The target is a pyridoxamine 5'-phosphate oxidase family protein from Alistipes.

Target sequence: MERIIQKASELLKRCQAVTFATVNGEGFPRPVPVKTLRTDDALTIWFATGIDSEKVAHIRRNMRTGASFYDRDDSVSLIGHAEVVTDPETLRDMWQPWLEAHFPGGPSDANYCLIKFTPGEGAFCLEGEFVKFRLA

Starting binder: MDLSAFDVANATADEYEAFFEELKKSPPNDDLAGYRALFEAARDQIEAIREAAAASGSGEFTDEQRRSLEFLDKIIGIAVFRMSRKQ

Every structure and every effect on binding described here comes from computation, not from experiment.

## Glu47Asp/Arg50Tyr

In binder helix 2, Glu47 forms a salt bridge with target Arg72, while Arg50 packs against target Arg14 and hydrogen-bonds to its backbone. Is Glu47Asp/Arg50Tyr expected to increase affinity?

Prediction: No, a large decrease is expected. No reliable bound arrangement emerges, and neither swap can be singled out.

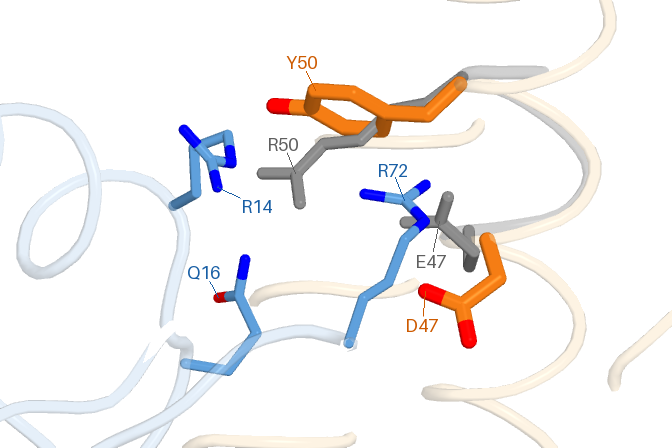
Glu47Asp/Arg50Tyr laid onto the earlier pose near target Arg14, Gln16 and Arg72, with old side chains gray, new ones orange and target residues blue. Each close-up shows one of several predicted models, with close polar atoms joined by dashes; only those that persist from model to model count as bonds in the text.

## Arg85Leu

Binder Arg85, just past helix 3, only grazes target Ser53. How does Arg85Leu fare against the current lead?

Prediction: Far worse. The binder has no dependable placement, which arginine's slight contact does not explain.

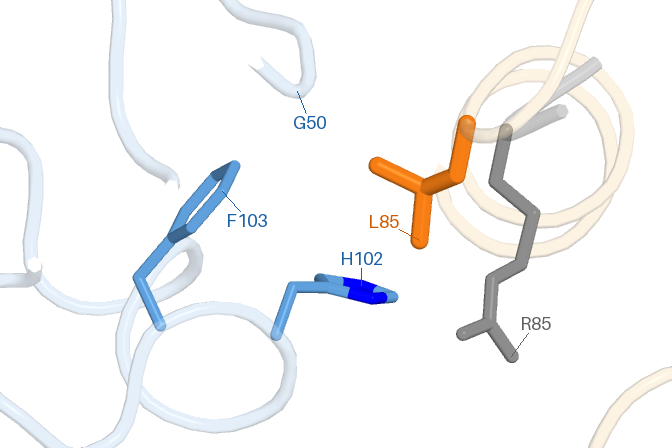
Arg85Leu with target Gly50, His102 and Phe103.

## Arg50Val

Binder Arg50 reaches the backbone of target Arg14. How would Arg50Val alone change engagement?

Prediction: It weakens greatly, leaving the pose uncertain. Valine is short and has no side-chain donor, so it probably cannot replace that hydrogen bond.

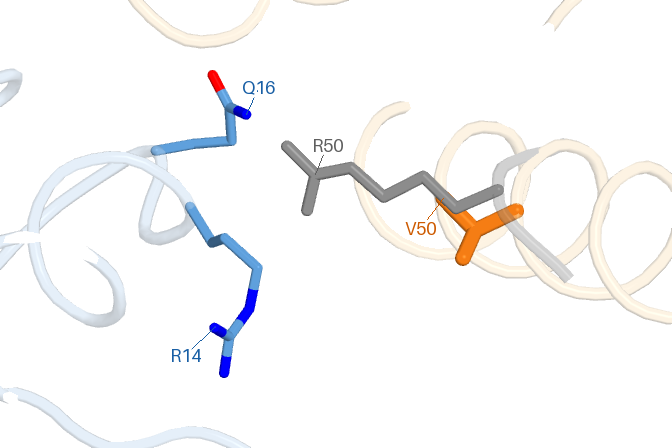
Arg50Val laid onto the earlier pose near target Arg14 and Gln16.

## Pro27Lys

Binder Pro27, in the loop after helix 1, rests on target Ala101. Will Pro27Lys let the binder engage more strongly?

Prediction: No, about as strongly, so the lead stays. Lysine makes no lasting contact, and binder Arg82 loses its hydrogen bonds to target Ala101 and His102, suggesting these are dispensable.

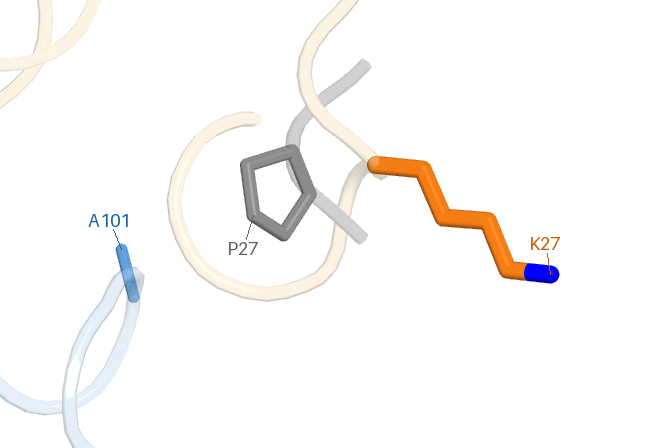
Pro27Lys with target Ala101.

## Lys24Phe

Binder Lys24, in helix 1, lies against target Glu100 and Ala101, forming a salt bridge with the glutamate. Is Lys24Phe an improvement?

Prediction: No, a long step backward, with no convincing docked structure. An aromatic ring probably suits this acidic spot poorly.

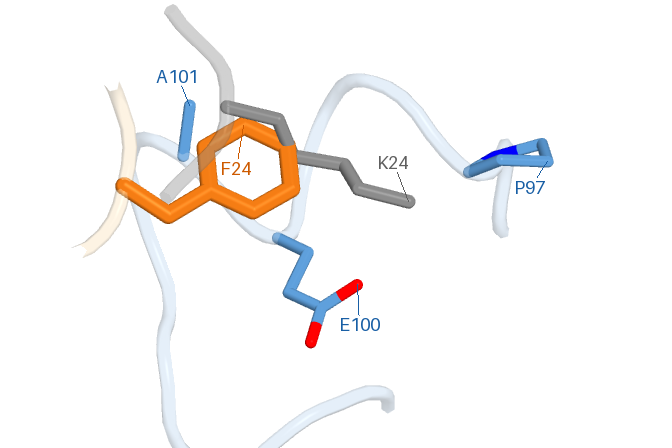
Lys24Phe with target Pro97, Glu100 and Ala101.

## Phe39Tyr

Binder Phe39, in helix 2, sits against target Ala17. Is Phe39Tyr expected to raise affinity?

Prediction: Yes, an increase is expected, and this variant becomes the current lead. Tyrosine keeps the Ala17 contact, and binder Ser84 gains packing against target Val32. The hydroxyl has no evident partner, so any benefit from it may be indirect.

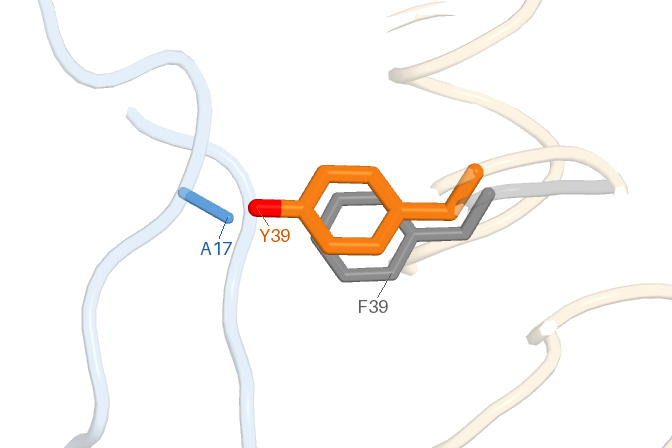
Phe39Tyr with target Ala17.

## Arg50Lys/Ser84Ala

Binder Arg50 bonds to target Arg14's backbone. Binder Ser84, in helix 3, touches target Val32 and Pro33 and hydrogen-bonds to Pro33's backbone and, through its own backbone, to Lys55. How does Arg50Lys/Ser84Ala compare with the current lead?

Prediction: It fares far worse. Lysine preserves the Arg14 bond, but alanine retains only the Pro33 packing. The missing hydroxyl is a plausible cause, though the swaps are not separated.

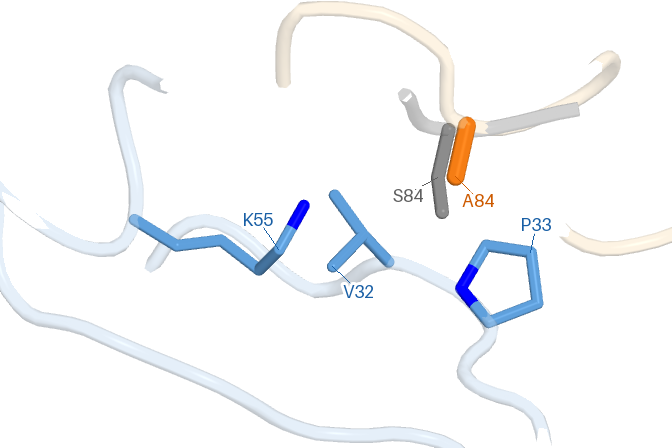
Ser84Ala with target Val32, Pro33 and Lys55.

## Arg82Asn

Binder Arg82, in helix 3, lies against target His102, hydrogen-bonding to it and to Ala101's backbone. How would Arg82Asn change engagement?

Prediction: It weakens sharply. Asparagine hardly reaches His102, and binder Ile78 also stops packing there. Since the Pro27Lys variant tolerates losing the hydrogen bonds, arginine's long packing surface may matter more.

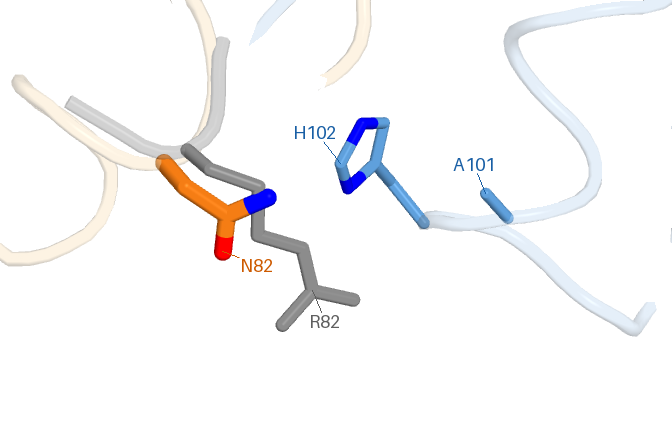
Arg82Asn with target Ala101 and His102.

## Met83Phe

Binder Met83, in helix 3, packs against target Pro33. Will Met83Phe make the binder engage more strongly?

Prediction: No, less strongly. Phenylalanine only brushes Pro33, and contacts around target His102 rearrange. Flexible methionine probably fits this surface better than a rigid ring.

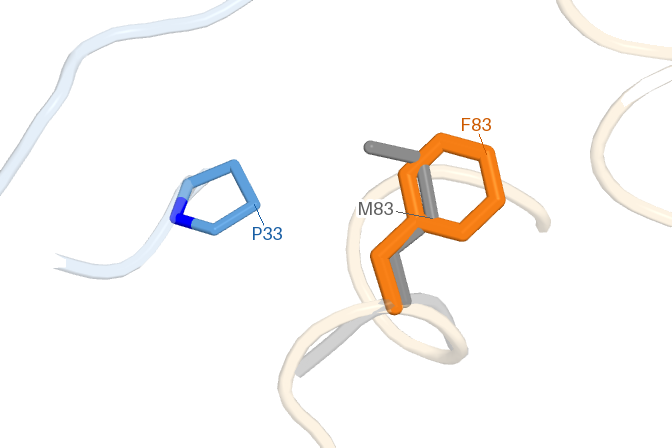
Met83Phe with target Pro33.

## Glu47Arg/Lys74Arg

In the current lead, binder Glu47 just skims target Arg72, and Lys74, in helix 3, lies on target Trp98. Is Glu47Arg/Lys74Arg an improvement?

Prediction: No, a major step backward. Arg47 gains a salt bridge with target Asp71 but sits near the like-charged Arg72. Arg74 still touches Trp98, while binder Phe20 loses it. Either swap could be responsible.

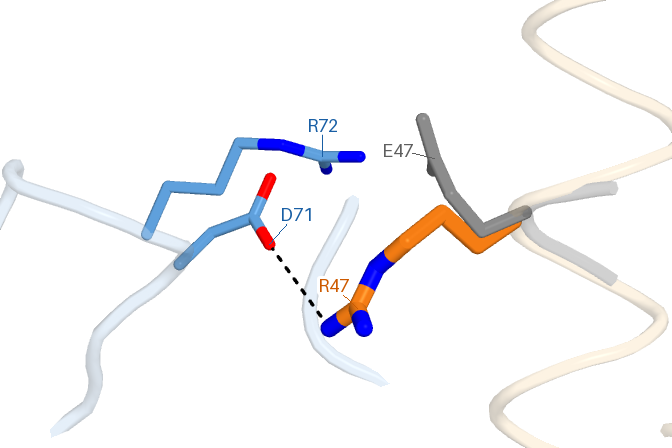
Glu47Arg with target Asp71 and Arg72.

## Ile76Leu

Binder Ile76, in helix 3, packs against target Gln16 and Lys35. Is Ile76Leu expected to increase affinity?

Prediction: No, a large drop is expected. Leucine keeps both partners, but binder Val80 loses target Ala17. The different branching may unsettle the helix's fit, though the contacts hardly explain so large an effect.

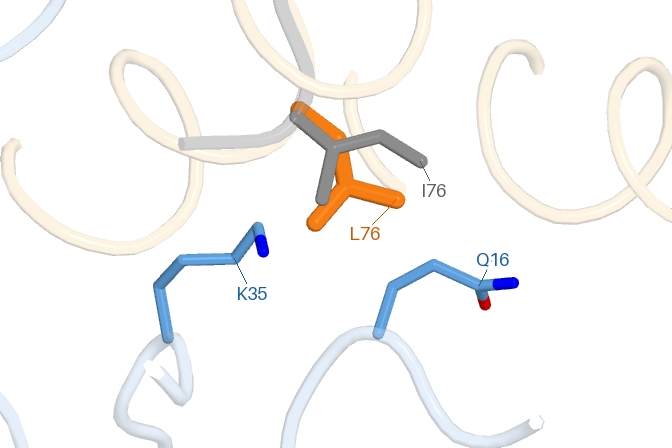
Ile76Leu with target Gln16 and Lys35.

## Lys74Arg

Binder Lys74 rests on target Trp98. How does Lys74Arg fare by itself?

Prediction: Far worse. Arginine stays on Trp98, but binder Phe20 and Lys24 lose their packing on target Trp98 and Glu100, as in the double variant. The broader guanidinium group may displace helix 1, and this swap could account for the pair's decline.

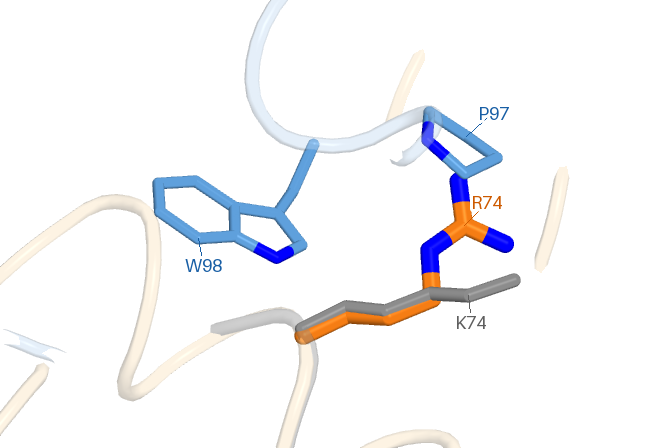
Lys74Arg with target Pro97 and Trp98.

## Phe81Val/Arg85Met

Binder Phe81, in helix 3, contacts target Ala48, Thr49, His102 and Phe103, while Arg85 only grazes target Ser53. How would Phe81Val/Arg85Met change engagement?

Prediction: It strengthens, and both swaps enter the current lead. Val81 packs on target Trp98 and His102, and Met85 on His102 and Phe103. Binder Tyr39 and Arg43 also gain target Gln16. The smaller valine may make room for methionine, though neither swap is tested alone.

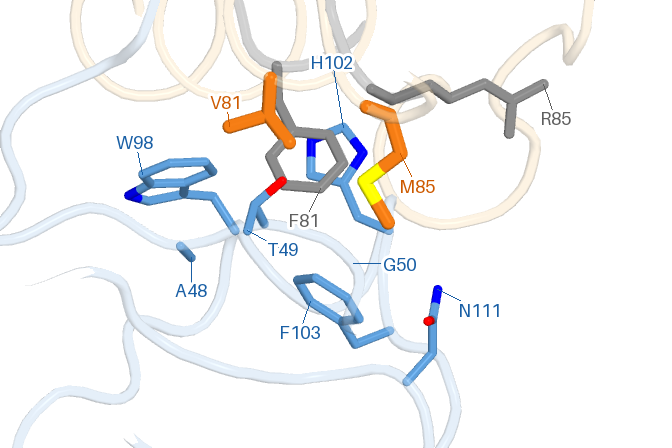
Phe81Val/Arg85Met with target Ala48, Thr49, Gly50, Trp98, His102, Phe103 and Asn111.

## Met85Leu

Binder Met85 lies against target His102 and Phe103. Will Met85Leu let the binder engage more strongly?

Prediction: Yes, more strongly, making this the current lead. Leucine keeps both partners and adds target Thr49, although binder Arg82 loses its hydrogen bonds. The same leucine fares badly alongside Phe81, which suggests that the two compete for space and that Val81 frees it.

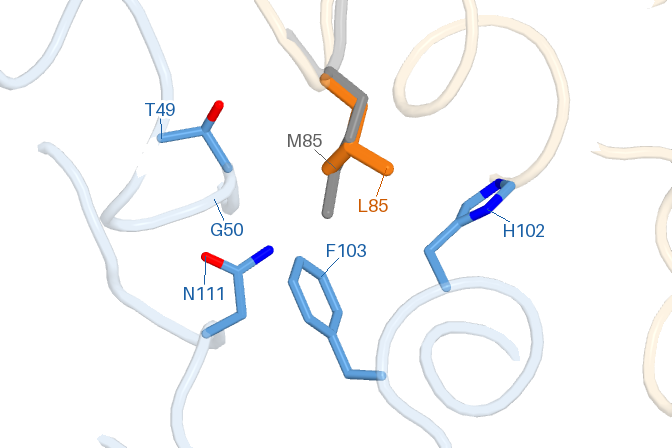
Met85Leu with target Thr49, Gly50, His102, Phe103 and Asn111.

## Leu85Thr

Binder Leu85 nestles against target Thr49, His102 and Phe103. Is Leu85Thr an improvement?

Prediction: No, a big step backward. Threonine merely brushes target Thr49, Gly50, Ser53 and Lys55. It is probably too short and polar to pack against the aromatic rings.

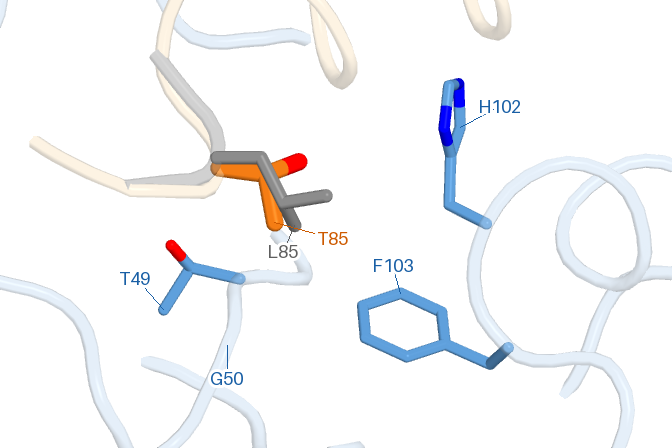
Leu85Thr with target Thr49, Gly50, His102 and Phe103.

## Ser84Asp

Binder Ser84 fits against target Val32 and Pro33, hydrogen-bonding to Pro33's backbone and to Lys55. Is Ser84Asp expected to raise affinity?

Prediction: No, a steep decrease is expected. Only the bond from the residue's own backbone to Lys55 survives, and binder Met83 loses target Pro33. Like alanine, charged aspartate cannot donate a side-chain hydrogen bond, which points to a need for serine's hydroxyl.

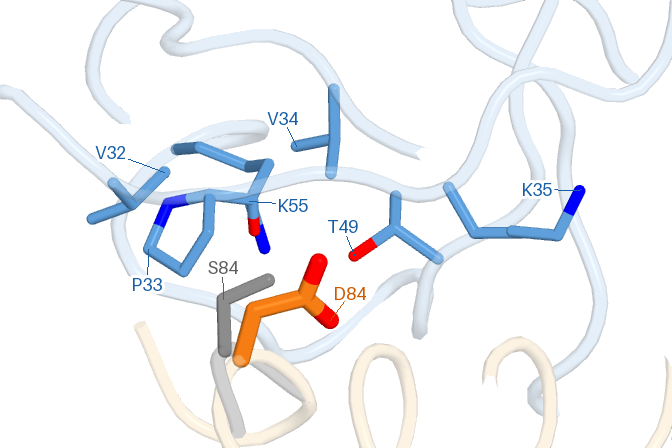
Ser84Asp with target Val32, Pro33, Val34, Lys35, Thr49 and Lys55.

## Pro27Arg

Binder Pro27 still rests on target Ala101. How does Pro27Arg fare against the current lead?

Prediction: Worse. Arginine scarcely touches target Ala101 and Pro104, and binder Phe20 and Tyr39 lose target Trp98 and Ala17. Lysine is tolerated here in the starting design, so arginine's bulk or the changed background may matter more than losing proline.

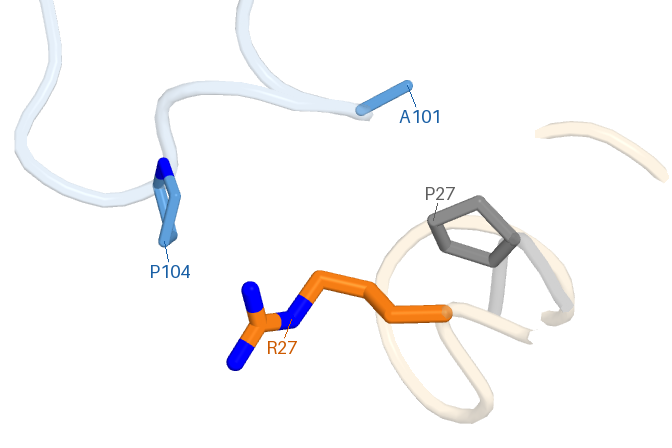
Pro27Arg with target Ala101 and Pro104.

## What the target wants

The best design carries Phe39Tyr/Phe81Val/Arg85Leu and is predicted to bind far better than the start, with a confidently modelled interface.

Final binder: MDLSAFDVANATADEYEAFFEELKKSPPNDDLAGYRALYEAARDQIEAIREAAAASGSGEFTDEQRRSLEFLDKIIGIAVVRMSLKQ

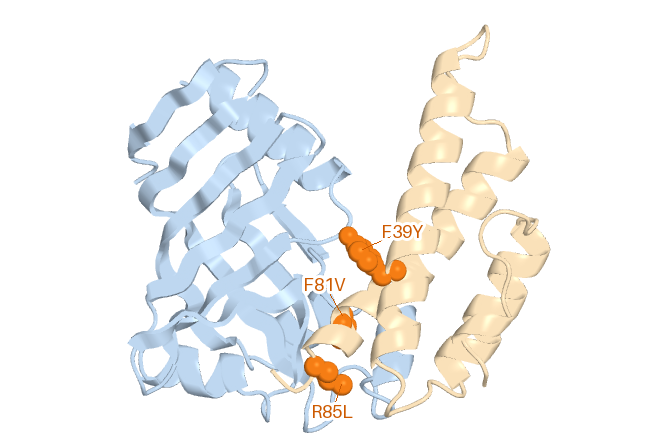
The final complex, with the target pale blue, the binder pale orange and side chains that differ from the start as orange spheres.

The predictions favor an interface carried by binder helix 3 and its tail. Ile78, Val81, Arg82 and Leu85 cover the target patch formed by Trp98, His102 and Phe103, where a small nonpolar residue at 81 goes with leucine at 85. Ile76, Val80 and Met83 pack along target Gln16, Ala17 and Pro33 to Lys35, and Ser84 supplies a small hydrogen-bond donor for Pro33's backbone.

Around this core, they favor binder Tyr39 on target Gln16 and Ala17, a long donor at 50 for Arg14's backbone, and lysines at 24 and 74 beside target Glu100 and Trp98.

They disfavor leucine at 85 while Phe81 remains, threonine at 85, aspartate at 84, short side chains at 50 or 82, phenylalanine at 24 or 83, and arginine at 27. Even the conservative swaps Ile76Leu and Lys74Arg are predicted to cost much of the binding strength.